# Fitting a helical minibinder to the strands of NapD

How do you cover a protein surface that mixes greasy side chains with charged ones? The strands of NapD from Bacillaceae pose this problem: burying their hydrophobic groups is favorable, but polar neighbors that lose their water need new partners. Our candidate is a helical minibinder of 91 residues. Every structure and outcome here is computed, with no measured affinity behind it.

Target sequence: MVISSFIAEFTQKERERVRTELEEFSGVEIHKVIDNTKFILTLEKRTLDESYKTADRMSKISGLTHLCLVYTNFEDEVAGHSQAET

Starting binder: SVMDEIKEEYMAFWAELLNRMRDEGLFGGNEELFDEMMDEFREQLDEFMDMAEKEGLEEELLEFFNIIMENKDDVIDVLFDKMAEKMKKKQ

The predicted pose of the binder on its target:
Amino acid sequence: MVISSFIAEFTQKERERVRTELEEFSGVEIHKVIDNTKFILTLEKRTLDESYKTADRMSKISGLTHLCLVYTNFEDEVAGHSQAET
Amino acid sequence: SVMDEIKEEYMAFWAELLNRMRDEGLFGGNEELFDEMMDEFREQLDEFMDMAEKEGLEEELLEFFNIIMENKDDVIDVLFDKMAEKMKKKQ
């Protein structure tokens, strides 16, 4: 399993639509809302390739101003694997 | 340089997370695992910064850094909870 963490930034008026679209992605979990303009979320996928493809699709959500990669952890895989990046 | 300062701040951020995990007993006294995770964070950061330089994405890297550090405590809390969850499964 590959776990990636992101901060999604949006304007306050877009919050509910952005939340709905993010939650449609399998493996996404929203953990925190900051100032009604940011989500801290995680994405869990089986592989790095799936993580890259999903993050790319998430980045195209209308209303996002940023999708900021914080960390990729692949605890189920040996250290040294490439990381998901945006 | 700005890039060196960014790297130092990121490593302080990762150290804060890992030290909290150690203080909560998540490593079970396994100092090798603590060191391996610290090294993994360092390698991930080095690769990320090298890629940003090669692709001309230094401004985007700086933007990500500022967003993360502006919300550092909340990000650490979320990552800590997630990593604690995963490490309990390993035990």

The binder's third helix supplies most of the starting interface, while helices 1 and 2 reach the region around NapD Tyr71. Each step mutates the parent, meaning the best design so far, and mutations carry forward only when the prediction improves. Target residues are marked NapD; all others belong to the binder.

## Step 1: p.Gln44Leu, p.Phe48Ile, p.Leu79Asn

In helix 2, Gln44 meets NapD Tyr71 and hydrogen-bonds to the NapD Thr72 backbone, while Phe48 lacks a steady partner. Leu79, in helix 3, grazes NapD Ser5 and Val70. Does predicted binding drop?

Result: Yes, it drops. Leu44 touches NapD Thr72 without the hydrogen bond, Ile48 grazes NapD Leu69, and Asn79 hydrogen-bonds to NapD Ser5. The binder shifts and Ile68 leaves NapD Cys68, which may outweigh the new bond.

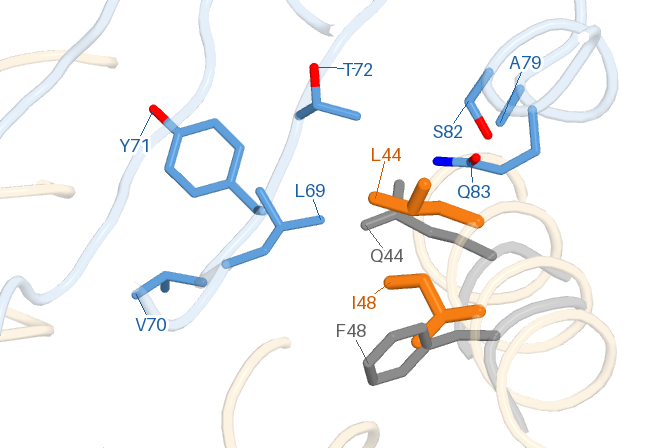
Mutations p.Gln44Leu and p.Phe48Ile near NapD Leu69, Tyr71 and Thr72, with old side chains gray, new ones orange and target residues blue. Each close-up shows one of several predicted models, with close polar atoms joined by dashes; some don't hold up in repeat predictions, and the text doesn't count them.

## Step 2: p.Phe48Tyr, p.Leu79Tyr

The unengaged Phe48 becomes tyrosine, as does Leu79, which skims NapD Ser5 and Val70. Is this predicted to be the better binder?

Result: No, predicted worse. Tyr48 brushes NapD Leu69, and Tyr79 lies against NapD Tyr71 and Asn73. In the shifted pose, Phe41 and Gln44 lose NapD Tyr71, suggesting that added bulk displaces helix 2.

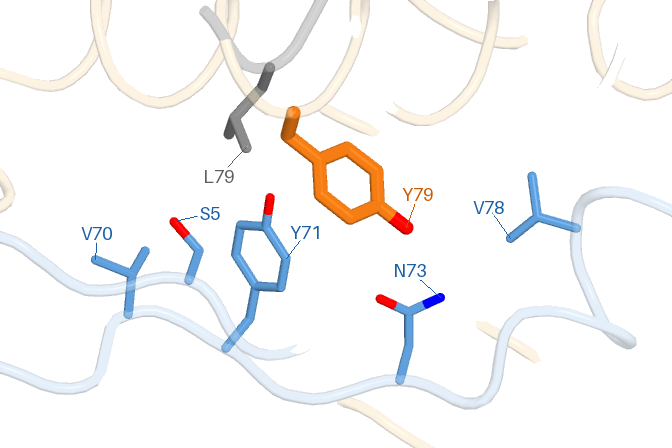
Mutation p.Leu79Tyr with NapD Ser5, Tyr71 and Asn73.

## Step 3: p.Phe41Ile, p.Phe64Glu, p.Asn71Tyr

Phe41, in helix 2, rests on NapD Tyr71. In helix 3, Phe64 covers NapD Cys68 and Asn71 meets NapD Ile34. Do these mutations compromise predicted binding?

Result: Yes, it is compromised. Each replacement keeps its partner, and the binder's new Tyr71 hydrogen-bonds to NapD Lys38. Gln44 and Glu63 lose their hydrogen bonds, but no single cause stands out.

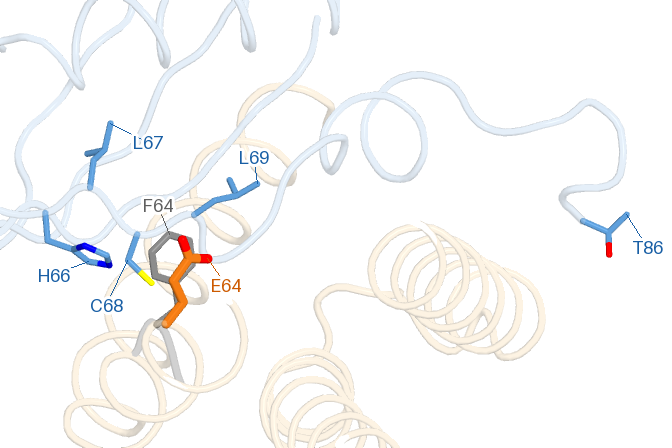
Mutation p.Phe64Glu with NapD His66 and Cys68.

## Step 4: p.Glu60Tyr, p.Lys82His

In helix 3, Glu60 has no steady partner, while Lys82 touches NapD Ile3 and forms a salt bridge with NapD Glu29. Is this a gain or a loss for modelled binding?

Result: Seemingly a loss. Tyr60 finds no partner. His82 keeps NapD Ile3 but loses the bridge, plausibly because histidine is shorter and mostly neutral. Phe41 also leaves NapD Tyr71.

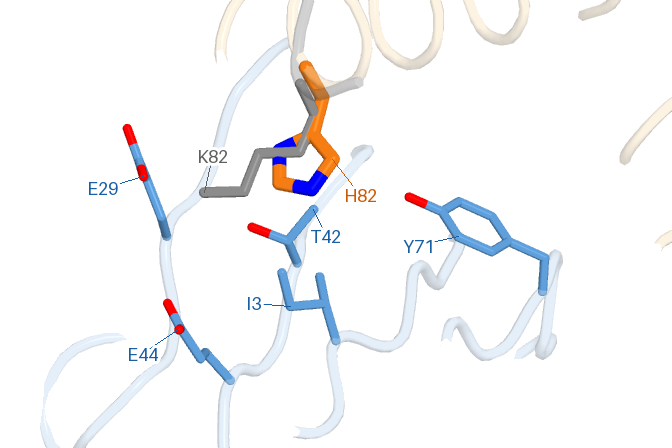
Mutation p.Lys82His with NapD Ile3 and Glu29.

## Step 5: p.Phe64Gln, p.Asp74Thr, p.Lys90Gln

Along helix 3, Phe64 covers NapD Cys68, Asp74 salt-bridges to NapD Lys32 and touches NapD Ile34, and Lys90 is unengaged. Does the variant lose or gain predicted affinity?

Result: It loses predicted affinity. Gln64 keeps NapD Cys68, Thr74 adds NapD Ile40, and Gln90 skims the region around NapD Glu75. Neutral threonine cannot keep the salt bridge, a possible cost.

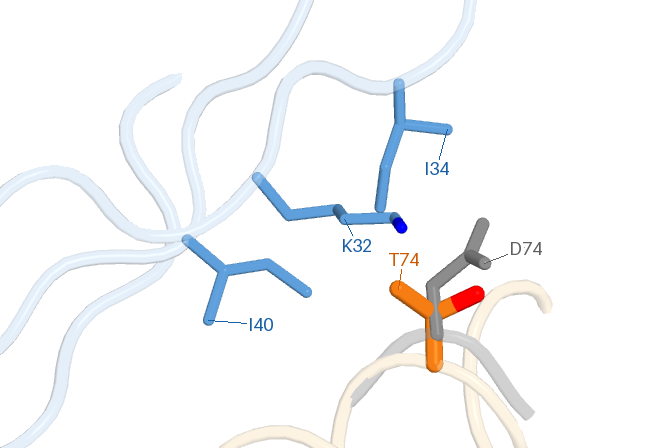
Mutation p.Asp74Thr with NapD Lys32, Ile34 and Ile40.

## Step 6: p.Glu60Pro, p.Val78Tyr, p.Met83Phe

In helix 3, Glu60 is unengaged, Val78 nestles against NapD His31 and Ile40, and Met83 meets NapD Tyr71. Does predicted binding drop?

Result: Yes, sharply. The binder cannot be placed reliably, so there are no contacts to interpret. Proline may disrupt the helix, or the larger rings may crowd the interface.

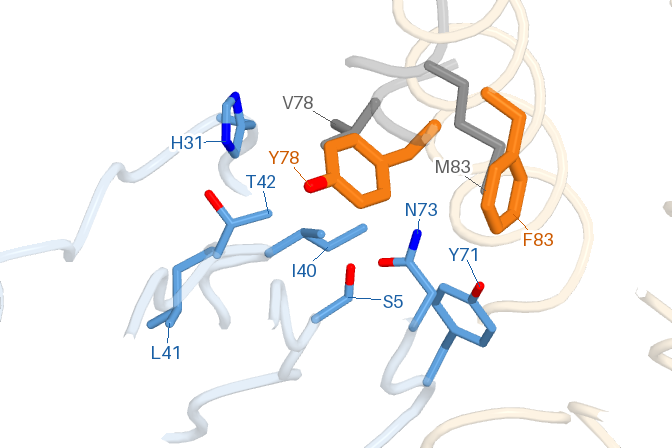
Mutations p.Val78Tyr and p.Met83Phe with NapD His31, Ile40 and Tyr71.

## Step 7: p.Glu47Arg, p.Glu63Ser, p.Ile68Tyr

Glu47, in helix 2, brushes NapD Gln83 and Glu85. In helix 3, Glu63 hydrogen-bonds to NapD His66, and Ile68 sits against NapD Cys68 and Val70. Is this predicted to bind better?

Result: No, predicted far worse. The binder shifts, leaving Arg47, Ser63 and Tyr68 only grazing NapD Glu85, His66 and Ile7, respectively. Tyrosine may fit poorly where isoleucine sat.

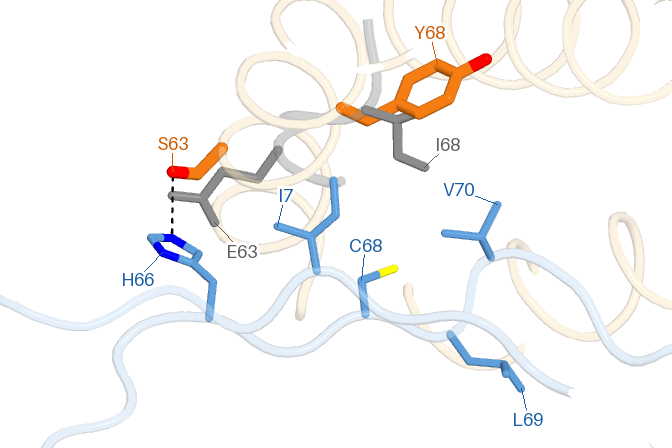
Mutations p.Ile68Tyr and p.Glu63Ser with NapD His66, Cys68 and Val70.

## Step 8: p.Glu43Ile, p.Phe64Glu

Glu43, in helix 2, has no steady partner; Phe64 covers NapD Cys68. Does this pair compromise predicted binding?

Result: No, it is about the same, so the parent stays. Ile43 remains unengaged. Glu64 lies against NapD His66 and Cys68, while Glu63 loses its hydrogen bond. Position 64 apparently does not need a ring.

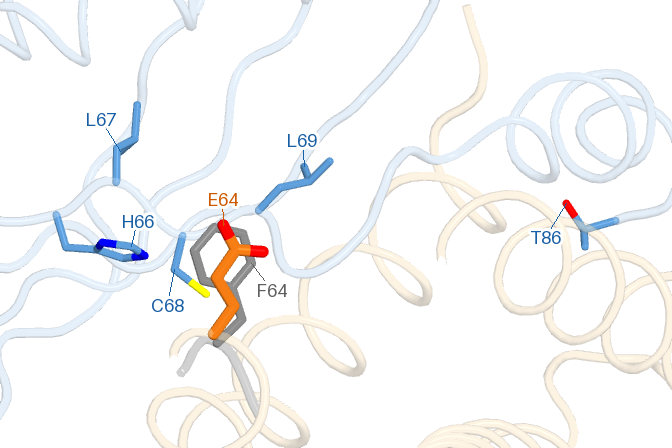
Mutation p.Phe64Glu with NapD His66, Cys68 and Thr86.

## Step 9: p.Glu9Gly, p.Phe64Asp

Glu9, in helix 1, makes no lasting target contact, and Phe64 again starts against NapD Cys68. Is this a gain or a loss for modelled binding?

Result: Seemingly a gain, and both mutations enter the parent. Asp64 hydrogen-bonds to NapD His66 and touches NapD Cys68 and Thr86, although Trp14 releases NapD Val70 and Gln44 loses its original contacts. A short carboxylate plausibly suits the histidine, but the unengaged Gly9 could contribute indirectly.

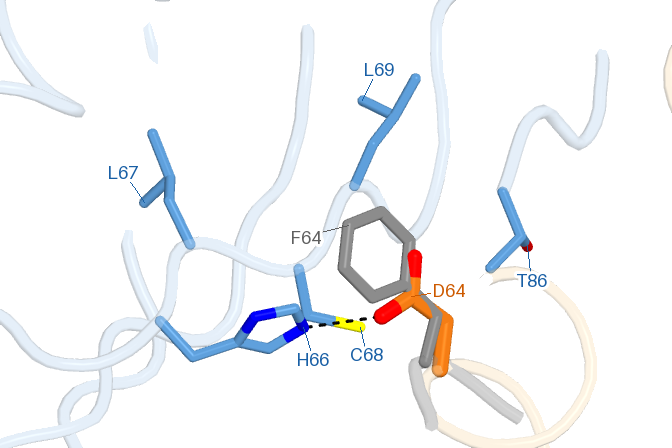
Mutation p.Phe64Asp with NapD His66, Cys68 and Thr86.

## Step 10: p.Glu40Gln, p.Phe48Leu

In the new parent's helix 2, Glu40 is unengaged and Phe48 meets NapD Glu85 and Thr86. Does the variant lose or gain predicted affinity?

Result: Neither, and the parent stays. Gln40 brushes NapD Val78, while Leu48 has no steady partner. These contacts with the end of the target chain seem dispensable.

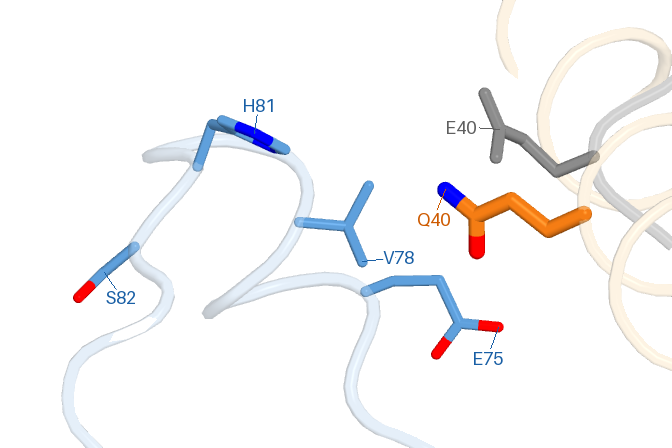
Mutation p.Glu40Gln with NapD Glu75 and Val78.

## Step 11: p.Tyr10Leu, p.Phe41Tyr, p.Lys72Val

Tyr10, in helix 1, touches NapD Thr86, Phe41 rests on NapD Tyr71, and Lys72, in helix 3, is unengaged. Does predicted binding drop?

Result: Yes, it drops. None of the replacements holds the target, and the binder shifts, bringing Lys82 and Lys86 into salt bridges with NapD Glu44. Those may not repay the lost aromatic packing.

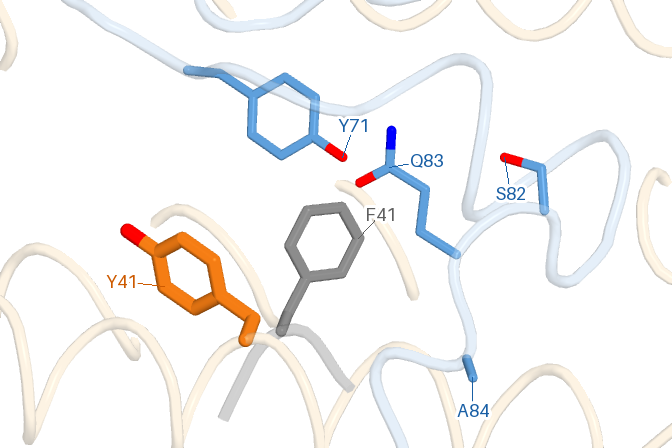
Mutation p.Phe41Tyr with NapD Tyr71 and Gln83.

## Step 12: p.Glu63Asp, p.Val78Ala

Glu63 now only grazes NapD His66, while Val78 sits against NapD His31 and Ile40. Are shorter side chains predicted to make a better binder?

Result: No, predicted worse. Asp63 is unengaged and Ala78 keeps only NapD His31. The pose shifts, and Met83 leaves NapD Tyr71. Alanine is probably too small to cover NapD Ile40.

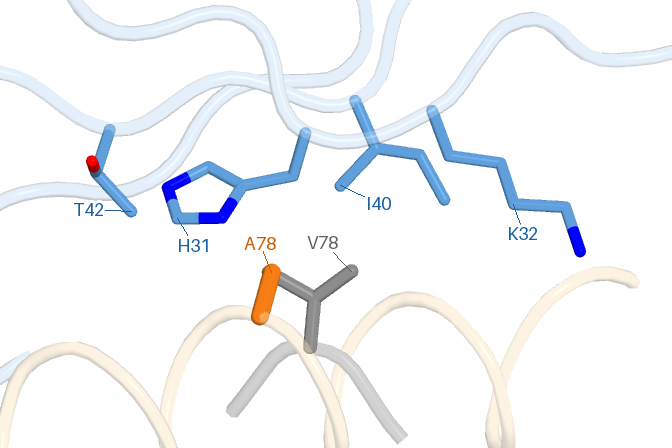
Mutation p.Val78Ala with NapD His31 and Ile40.

## Step 13: p.Phe41Val, p.Gln44Asn, p.Asp64Leu

Phe41 meets NapD Tyr71, and Gln44 meets NapD Gln83. Asp64 hydrogen-bonds to NapD His66 and touches NapD Cys68 and Thr86. Do these mutations compromise predicted binding?

Result: Yes, severely, and no dependable pose emerges. Leucine cannot supply aspartate's hydrogen bond and valine lacks a ring, so either change might contribute.

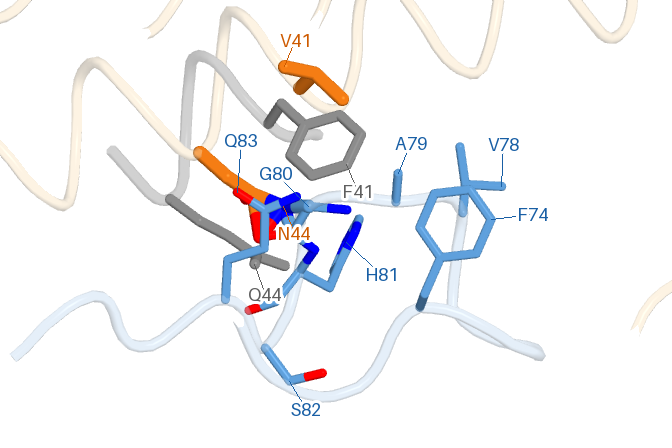
Mutations p.Gln44Asn and p.Phe41Val with NapD Ser82 and Gln83.

## Step 14: p.Trp14Asp, p.Glu40Asn, p.Phe41His

Trp14, in helix 1, lies against NapD Tyr71 and Ala84. Phe41 shares that tyrosine, and Glu40 is unengaged. Is this a gain or a loss for modelled binding?

Result: Seemingly a loss. Asp14 and His41 merely brush NapD Tyr71, Asn40 finds no partner, and Met83 loses the tyrosine as the binder shifts. That ring probably prefers large nonpolar neighbors.

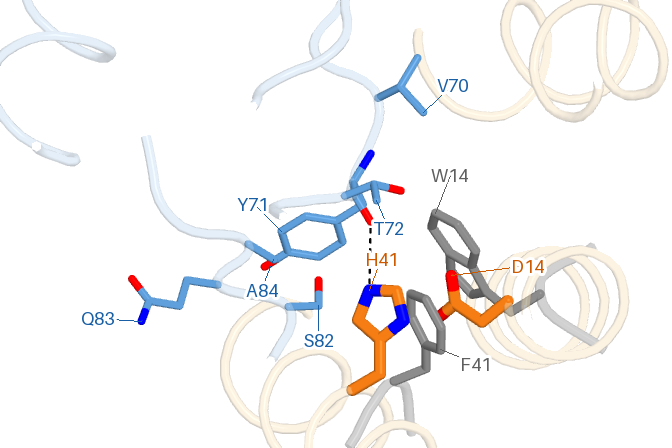
Mutations p.Phe41His and p.Trp14Asp with NapD Tyr71, Thr72 and Ala84.

## Step 15: p.Glu40Gln, p.Glu43Asp, p.Ile67Leu

Glu40 and Glu43 lack steady partners. Ile67, in helix 3, touches NapD Ile7 and Glu9. Does the variant lose or gain predicted affinity?

Result: It gains predicted affinity, and all three mutations join the parent. Leu67 keeps those partners and adds NapD Lys38 and Cys68, while Lys86 gains a salt bridge with NapD Glu44. Leucine branches farther from the backbone, which may improve the fit. Gln40 and Asp43 remain unengaged, though indirect effects are possible.

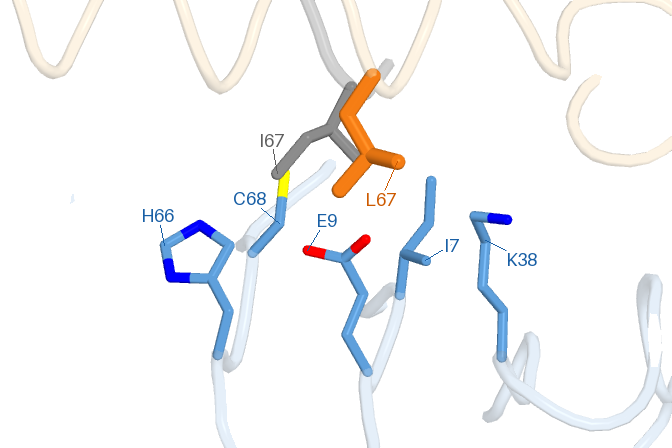
Mutation p.Ile67Leu with NapD Ile7, Glu9, Lys38 and Cys68.

## Step 16: p.Phe34Arg, p.Gln44Leu

In helix 2, Phe34 makes no lasting target contact, and Gln44 now skims NapD Thr72. Does predicted binding drop?

Result: Yes, it drops. Arg34 is unengaged, Leu44 grazes NapD Glu85, and the shifted binder loses the contact between Lys86 and NapD Glu75. Arginine might disturb the binder's own packing, but the contacts leave the cause open.

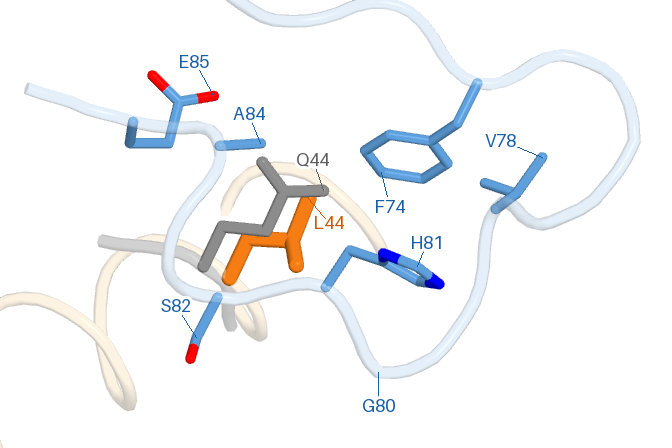
Mutation p.Gln44Leu with NapD Ala84 and Glu85.

## Step 17: p.Glu5Gly, p.Phe41Tyr, p.Gln44Leu

Glu5, in helix 1, is unengaged, Phe41 rests on NapD Tyr71, and Gln44 skims NapD Thr72. Is this predicted to be the better binder?

Result: No, predicted worse. Tyr41 keeps NapD Tyr71 and even hydrogen-bonds to it, Leu44 brushes NapD Gln83 and Ala84, and Gly5 has no partner. The contacts do not explain the loss.

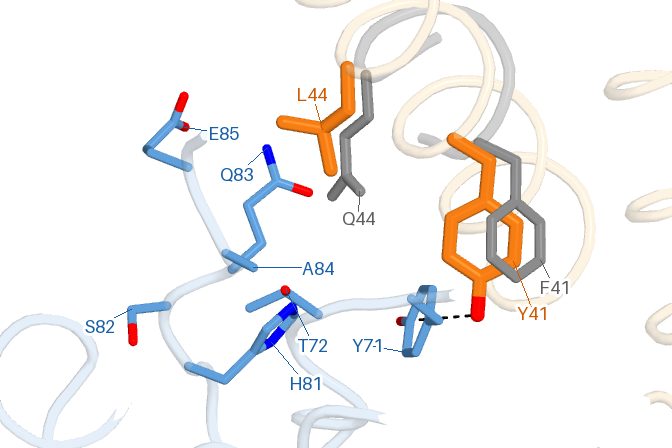
Mutations p.Gln44Leu and p.Phe41Tyr with NapD Tyr71, Gln83 and Ala84.

## Step 18: p.Gln44Glu, p.Ile68Tyr, p.Lys90Arg

Ile68 sits against NapD Cys68 and Val70, while Gln44 grazes NapD Thr72 and Lys90 grazes NapD Glu75. Do these mutations compromise predicted binding?

Result: Yes, severely. Glu44 meets NapD Asn73, Tyr68 keeps only NapD Val70, and Arg90 skims NapD Phe74, Asp76 and Val78. The pose shifts and Phe41 leaves NapD Tyr71. As in step 7, tyrosine may be too bulky for position 68.

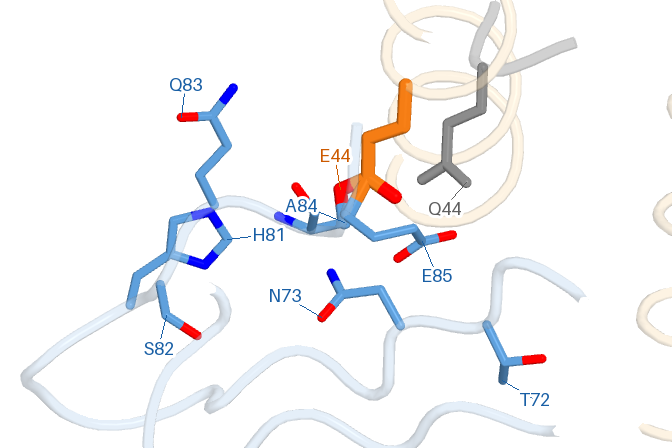
Mutation p.Gln44Glu with NapD Thr72 and Asn73.

## Step 19: p.Phe48Trp, p.Asp64Ile, p.Ile68Val

Phe48 is unengaged here. Asp64 hydrogen-bonds to NapD His66 and touches NapD Cys68, and Ile68 covers NapD Cys68 and Val70. Is this a gain or a loss for modelled binding?

Result: Seemingly a large loss. Trp48 reaches NapD Leu69 and Val70, but Ile64 keeps only NapD Cys68, and Val68 just grazes NapD Ile7 and Val70. The missing hydrogen bond and looser packing probably outweigh the new contacts.

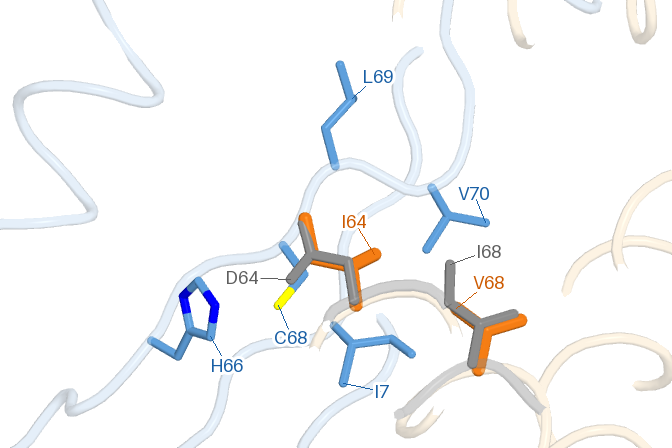
Mutations p.Ile68Val and p.Asp64Ile with NapD His66, Cys68 and Val70.

## The final design

The best design comes from step 15. It carries p.Glu9Gly, p.Glu40Gln, p.Glu43Asp, p.Phe64Asp and p.Ile67Leu, has a confidently modelled interface, and is predicted to bind better than the start.

Final binder: SVMDEIKEGYMAFWAELLNRMRDEGLFGGNEELFDEMMDQFRDQLDEFMDMAEKEGLEEELLEDFNLIMENKDDVIDVLFDKMAEKMKKKQ

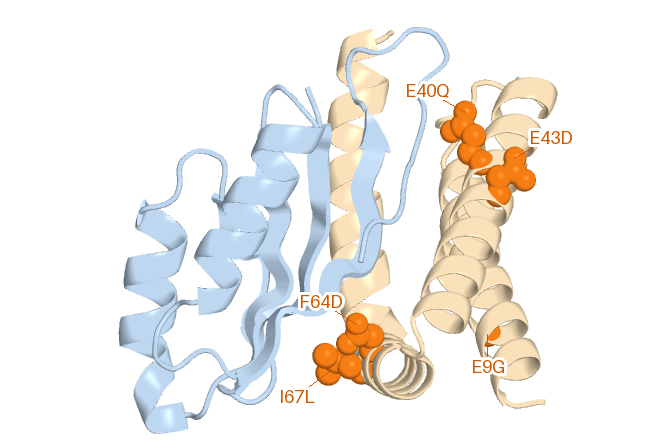
The final complex, with NapD pale blue, the binder pale orange and side chains that differ from the start as orange spheres.

## What NapD wants from a binder

Because every step combines mutations, preferences at single positions are inferences. The predictions favor an aliphatic face on helix 3: Leu67 against NapD Ile7 and Cys68, Ile68 against NapD Cys68 and Val70, Val75 against NapD Ile7 and Val70, and Val78 against NapD His31 and Ile40. They also favor large nonpolar side chains around NapD Tyr71, supplied by Trp14, Phe41 and Met83.

Polar target residues are best met with matching partners. The favored design has a short hydrogen-bonding Asp64 for NapD His66, acidic Asp74 for NapD Lys32, basic Lys82 for NapD Glu29, and Lys86 for NapD Glu44 and Glu75.

The predictions disfavor variants that enlarge or shrink Ile68 or Val78, swap Asp64 for an aliphatic residue, or remove the charge at position 74 or 82. Every variant replacing Phe41 or Gln44 also fares worse, though Gln44's role is unclear. Above all, they favor keeping this fit intact over reaching for extra contacts at its expense.